# Substitutions in a minibinder against a DUF4920 protein

A tryptophan set in a loop, directly after a cysteine, was the most distinctive residue of this site on a DUF4920 domain-containing protein from Bacteroidota. Around it lay a run of lysines, strands bearing charged residues and threonines, and a helix presenting tyrosine and aspartate.

Target sequence: MKKLIYLIACAFILIFHQANAQEVSYFGEKITESGAIEATKLSEKMKDKKTMEAKVTGTIVEVCKKKGCWMTVDIGNNQKMRVTFKDYAFFVPKDANGQKVVIEGVAQKEVTDVATLKHYAEDAGKSKEEIEKINKPKEELTFEAKGVIIKKK

Starting binder, 75 residues: SEAVEDFYEHLVQVARPKRRQMRRALRDIRDILRRAARTGDWERAEREILRILDRFRGKVARQLRNLILAFIEDQ

Predicted complex (target, then binder):
């Protein structure tokens, strides 16, 4: 009787492990997938706001190869959103390219004026010709995540 | 090294430095990291960089500290 009970208990453990084969990983603060908007609609949802609290779902394009200290998420139209992590208190796996993600935190529309872009180019050692081509402000969408869910495909 | 140059670009994107003092600090940090990549002396680089960052306060300085220490640890 005790051996049969162990066999049944082992079978249940194996069944539960198989049922949980999907790999879902959590980073930073615990968040849920519920209520996430698609990353491709984030800019539209923000309208004229420069910052907005948001929960976003999308696909990881690239992760920082050194420490996973940032990643990019596909936002459509061959554009990517750089995602950073609150206070850099946590990081994501370097091998997460192409995986589905949910992020929660603060979206931000950043505008960098021409004068500042020229300073960055000068600091980077760009040629005079390269610097002179900088004639428009750069608008970009960024996201500081307090929590991240990564779903291995 | 290409790794240091890519990391410097990331630091600029994170800090979005508007003040000349912060832009100069990031360039000095890049030069320290370049030297450490050539010499292997990451302990010295860490001490020098922390001294530079001690001149700044606030969230951005804390973020840069954590990010740079993580980069050095990987070397």
């Amino acid at each position: 009787m005790k051996k049969l009970i162990y066999l049944i208990a082992c079978a249940f453990i194996l069944i539960f492990h198989q049922a949980n084969a999907q790999e879902v990983s959590y980073f930073g603060e615990k968040i849920t997938e519920s209520g996430a908007i698609e990353a491709t609609k984030l800019s539209e949802k923000m309208k004229d706001k420069k910052t907005m609290e948001a929960k976003v779902t999308g696909t990881i394009v690239e992760v920082c190869k050194k420490k996973g200290c940032w990643m990019t998420v596909d936002i459509g139209n061959n554009q990517k959103m750089r995602v950073t992590f609150k206070d850099y208190a946590f990081f994501v796996p370097k091998d997460a390219n192409g995986q589905k993600v949910v992020i929660e935190g603060v979206a931000q529309k950043e505008v960098t004026d021409v004068a500042t872009l020229k300073h960055y180019a000068e600091d980077a050692g760009k040629s005079k010709e390269e610097i002179e081509k900088i004639n428009k402000p750069k608008e970009e969408l960024t996201f500081e995540a307090k929590g991240v869910i990564i779903k291995k495909k | 090294s290409e790794a240091v140059e890519d990391f410097y670009e990331h630091l600029v994107q994170v800090a979005r430095p508007k003040r000349r003092q912060m832009r100069r600090a990031l360039r000095d940090i890049r030069d320290i990291l370049r030297r450490a990549a050539r010499t292997g002396d990451w302990e010295r680089a860490e001490r020098e960089i922390l001294r530079i960052l001690d001149r700044f306060r606030g969230k951005v300085a804390r973020q840069l500290r954590n990010l740079i220490l993580a980069f050095i640890e990987d070397q």

All structures and binding effects were predicted from modelled interfaces, and none was measured. Each design was built from and compared with the best so far, called the reference.

## 1. L67I+A70Q

The binder bearing L67I+A70Q was predicted to engage the target less tightly than the reference, the starting binder. In binder helix 4, L67 had rested on target C69 and Y88, and A70 on target K67 and F91. The variant found no reliable pose. Altered branching or added bulk may have spoiled the fit, and both substitutions were dropped.

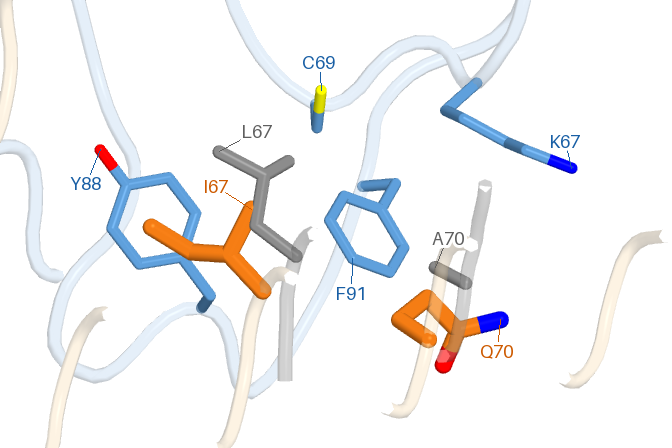
L67I+A70Q near target K67, C69, Y88 and F91, with old side chains gray, new ones orange and target residues blue. These views use one predicted model apiece and draw its polar contacts as dashes; some don't hold up in repeat predictions, and the text doesn't count them.

## 2. K59M+L67E

Carrying K59M+L67E, the binder formed a weaker predicted interaction and was set aside. Its placement was uncertain. Methionine could not replace the salt bridge from K59, in helix 4, to target E144, while glutamate put a charge where leucine had met target C69 and Y88. Either could have been costly.

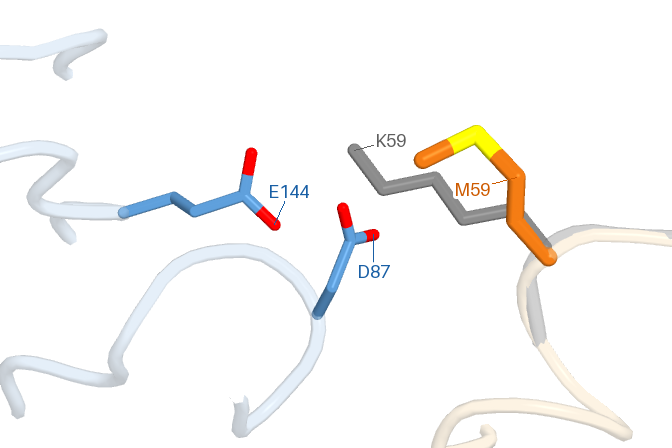
K59M near target D87 and E144, with the variant laid onto the earlier pose.

## 3. R23Q

Under R23Q, the modelled interface became weaker, and arginine was kept. From binder helix 2, R23 had lain against target H119 and Y120 and paired with target D123. No dependable pose emerged for glutamine, which probably lacked the necessary reach and charge.

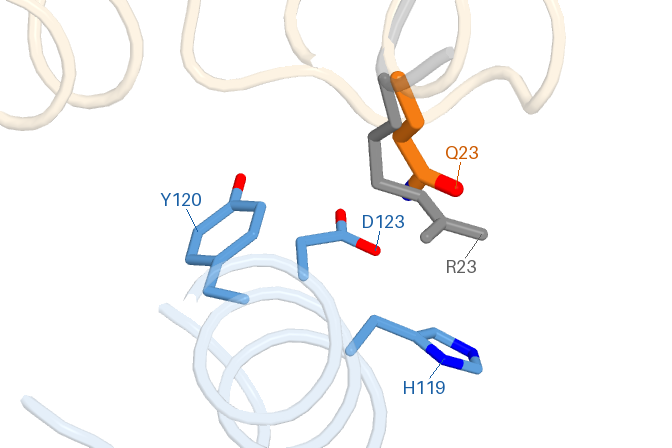
R23Q near target H119, Y120 and D123, with the variant laid onto the earlier pose.

## 4. Q13R

As a result of Q13R, predicted affinity was lost, and the reference stood. Q13, in binder helix 1, had touched and hydrogen-bonded to target R82. Repulsion between arginines was a plausible cause, although the variant's pose was too uncertain to show it.

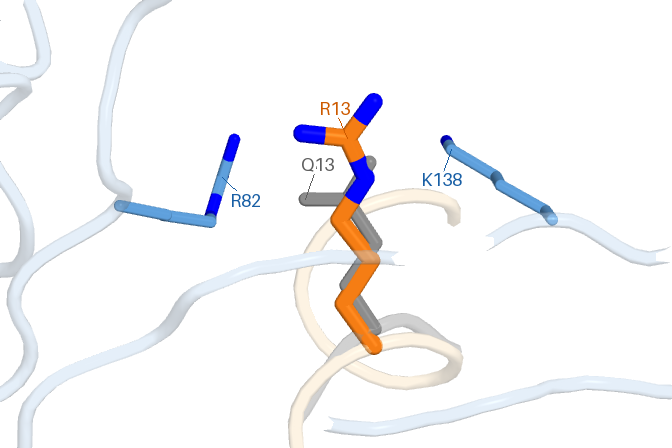
Q13R near target R82 and K138.

## 5. A3S

Predicted engagement by the A3S variant waned, so alanine stayed. A3, early in helix 1, had only grazed target K66, and the variant could not be placed with confidence. So marginal a contact did not explain the result.

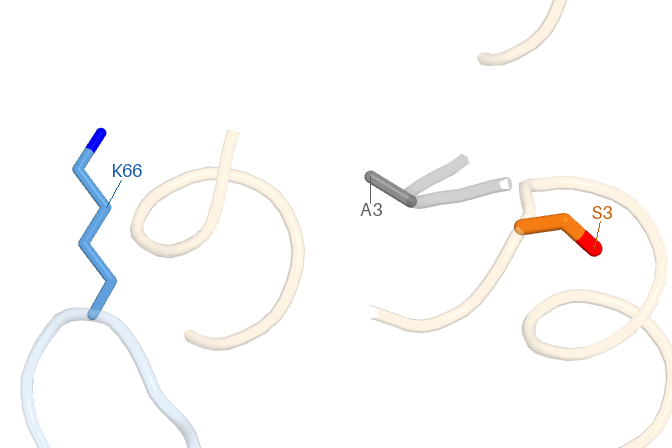
A3S near target K66.

## 6. Q13W

The Q13W mutant looked like an improvement in the predictions and became the reference. Whereas glutamine had met only target R82, tryptophan spread over target R82, T84 and T142 and hydrogen-bonded to E140. Its broad ring and NH donor appeared to suit these strands. Elsewhere, binder H10 lost its hydrogen bond to target W70, and binder A70 left target K67.

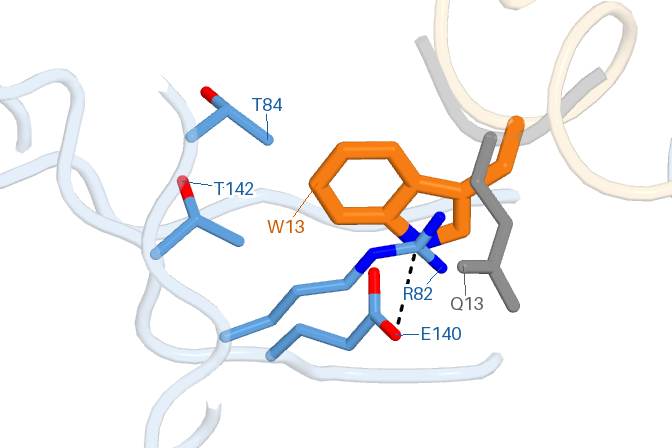
Q13W near target R82, T84, E140 and T142.

## 7. V14W

With V14W, the binder was predicted to hold the target about as tightly as the reference, and the substitution was not retained. In helix 1, tryptophan kept valine's contact with target Y88, hydrogen-bonded to it and reached target T84. However, binder K59 and Q63 both parted from target E144. Gains here and at neighbouring residues may have been offset by such losses.

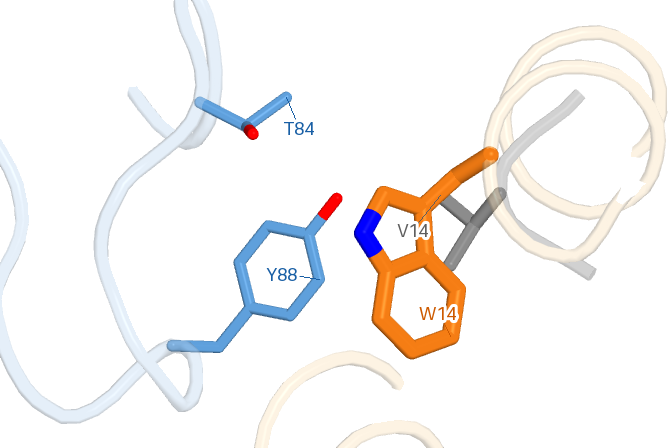
V14W near target T84 and Y88.

## 8. F71W

Carrying F71W, the binder formed a stronger predicted interaction and became the reference. F71, in helix 4, had no persistent target contact in the preceding reference, whereas tryptophan lay against target K67. The larger ring probably reached the lysine's hydrocarbon stem more readily.

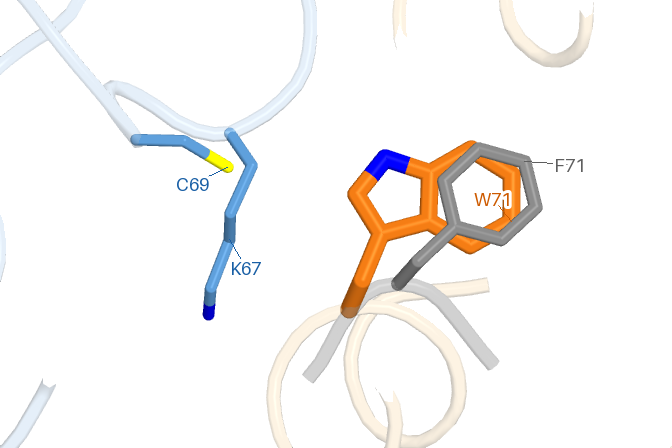
F71W near target K67 and C69.

## 9. K59F+R62I

Under K59F+R62I, the modelled interface became far weaker, and the pair was discarded. In helix 4, K59 and R62 had formed salt bridges with target E144 and D87, respectively. No credible pose remained. Nonpolar side chains probably suited this acidic patch poorly, though their separate effects were unknown.

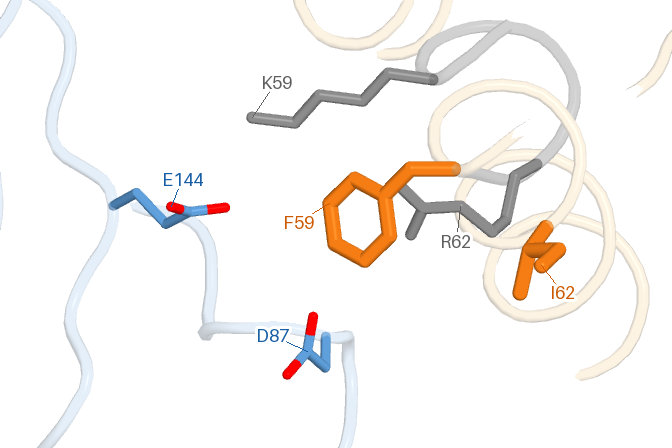
K59F+R62I near target D87 and E144.

## 10. R44Q+K59R

With R44Q+K59R, predicted affinity was gained, and both substitutions entered the reference. Position 44, in binder helix 3, made no lasting target contact before or after, and R59 kept lysine's salt bridge to target E144. Arginine may have offered better pairing geometry, but the contacts did not explain the gain or assign it to either change.

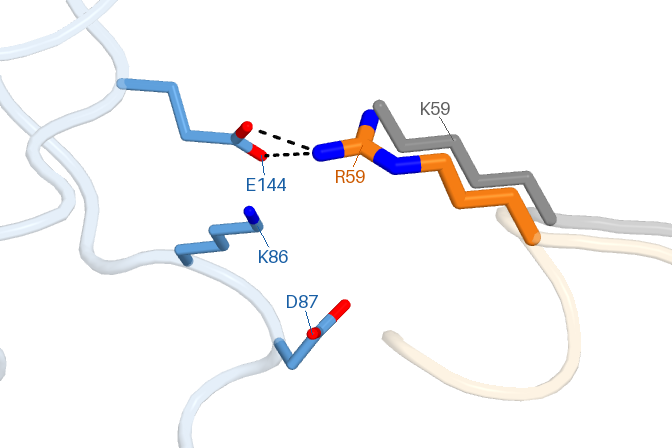
K59R near target K86, D87 and E144.

## 11. D6E

Predicted engagement by the D6E variant diminished, leaving the reference unchanged. D6, in helix 1, had no stable target contact. Glutamate reached target W70 but also approached the like-charged target E62. Binder E9 exchanged target R82 for K126, V12 moved from target Y120 to D123, and W13 lost its hydrogen bond to target E140. The cost may have come from this shifted arrangement rather than from glutamate as such.

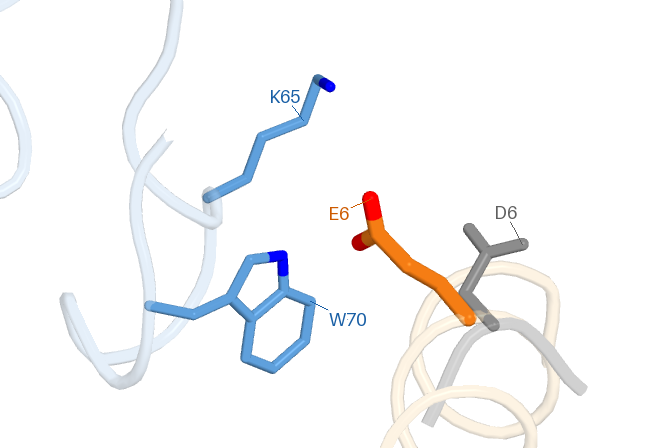
D6E near target K65 and W70.

## 12. R16K

The R16K mutant looked like a step backward in the predictions and was dropped. In the loop after binder helix 1, R16 had leaned on target E110 while pairing with E140. Lysine kept the E110 contact but moved its salt bridge there too. Arginine's longer, forked side chain apparently spanned the glutamates better.

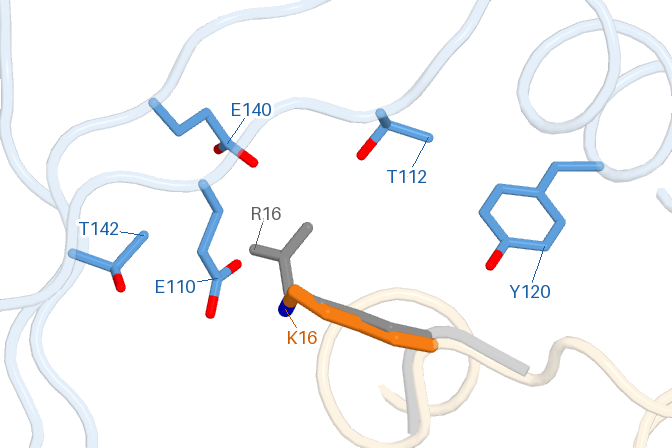
R16K near target E110, T112, Y120, E140 and T142.

## 13. W13Q

The binder bearing W13Q was predicted to engage the target less tightly than the reference, so tryptophan remained. Glutamine recovered its hydrogen bond to target R82 but gave up target T84, T142 and E140, and binder E9 lost its salt bridge to R82. The reversal supported the value of a large ring here.

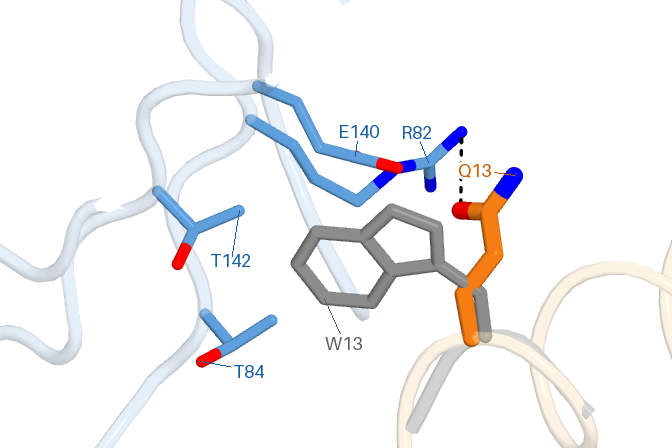
W13Q near target R82, T84, E140 and T142.

## 14. D6E+F7L

Carrying D6E+F7L, the binder formed a stronger predicted interaction and became the reference. E6 again lay on target W70, this time hydrogen-bonding to the backbone of target K65, and binder R16 gained a backbone hydrogen bond to target Y120. Neither F7 nor L7 steadily touched the target. Since D6E alone had fared worse, F7L made the difference in this pairing, perhaps by changing how helix 1 settled. It was never tested by itself.

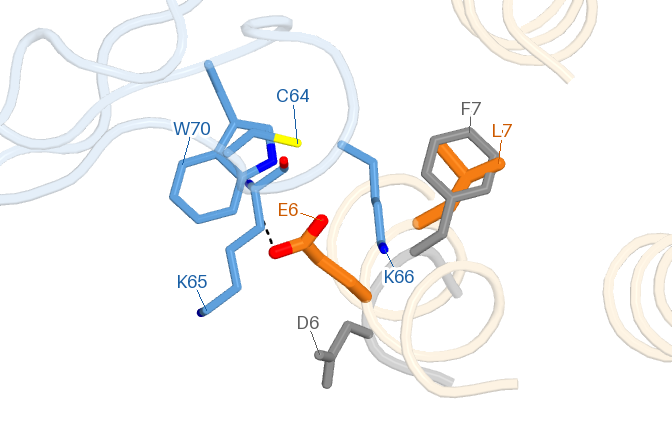
D6E+F7L near target C64, K65, K66 and W70.

## 15. H10W+R59N

Under H10W+R59N, the modelled interface became much weaker, and neither substitution was kept. H10, in helix 1, had rested on target W70 and hydrogen-bonded to target R82 and Y88. Tryptophan touched target C69 and W70 but made neither bond. N59 lacked the salt bridge to target E144 and merely brushed D87. Either loss could have mattered.

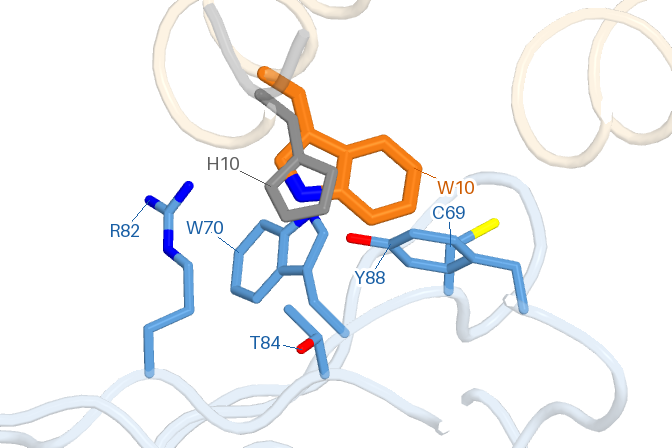
H10W near target C69, W70, R82, T84 and Y88.

## 16. H10L

As a result of H10L, much predicted affinity was lost, and histidine stayed. Like tryptophan, leucine lay against target C69 and W70 without bonding to R82 or Y88. In both designs, binder E6, E9 and W13 also lost contacts with target W70, R82 and E140, respectively. Histidine's compact polar ring therefore seemed to position the surrounding helix in a way that packing alone could not.

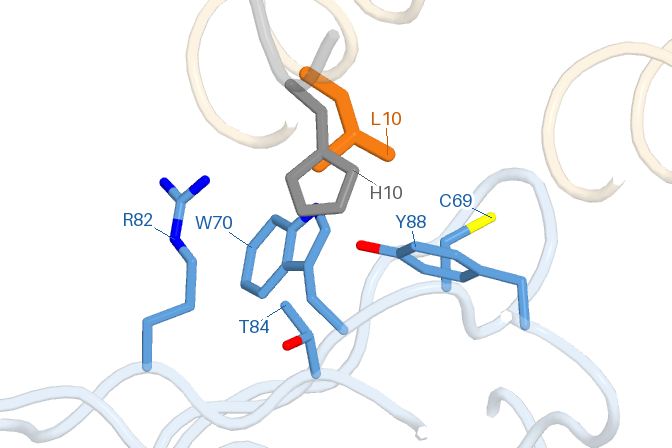
H10L near target C69, W70, R82, T84 and Y88.

## The final design

Design 14 was the best overall, carrying D6E+F7L+Q13W+R44Q+K59R+F71W. Its interface was confidently modelled, and it was predicted to bind far better than the starting binder.

Final sequence: SEAVEELYEHLVWVARPKRRQMRRALRDIRDILRRAARTGDWEQAEREILRILDRFRGRVARQLRNLILAWIEDQ

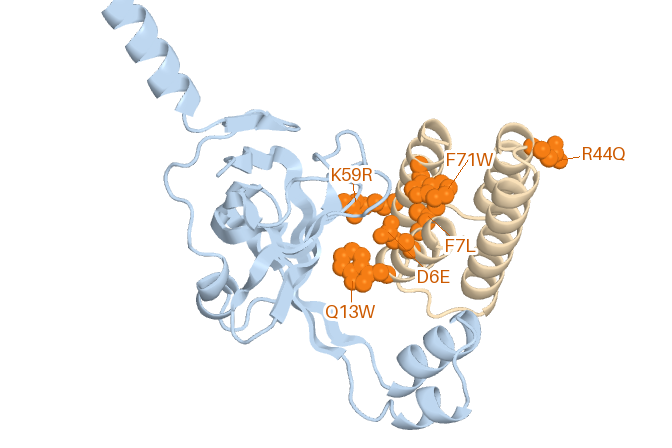
The final complex, with the target pale blue, the binder pale orange and side chains that differ from the start as orange spheres.

## What the target wanted

In binder helix 1, the predictions favored histidine at position 10, bonded to target R82 and Y88, and tryptophan at 13, spread across the target's strands. Glutamate at 6 was favored only alongside leucine at 7.

Acidic target residues called for positive partners, with binder R16 facing E140, R23 facing D123 and R59 facing E144. In helix 4, the predictions supported keeping L67 and A70 against the target's loops, though these were changed only in paired substitutions. They also favored tryptophan at 71, although its contact with target K67 did not persist in the final model.

The predictions argued against leucine or tryptophan at binder position 10, arginine at 13, lysine at 16, glutamine at 23 and serine at 3. Every design lacking a positive charge at 59 also fared worse, though each carried another change. Added bulk brought no net benefit at position 14, where established polar contacts elsewhere gave way.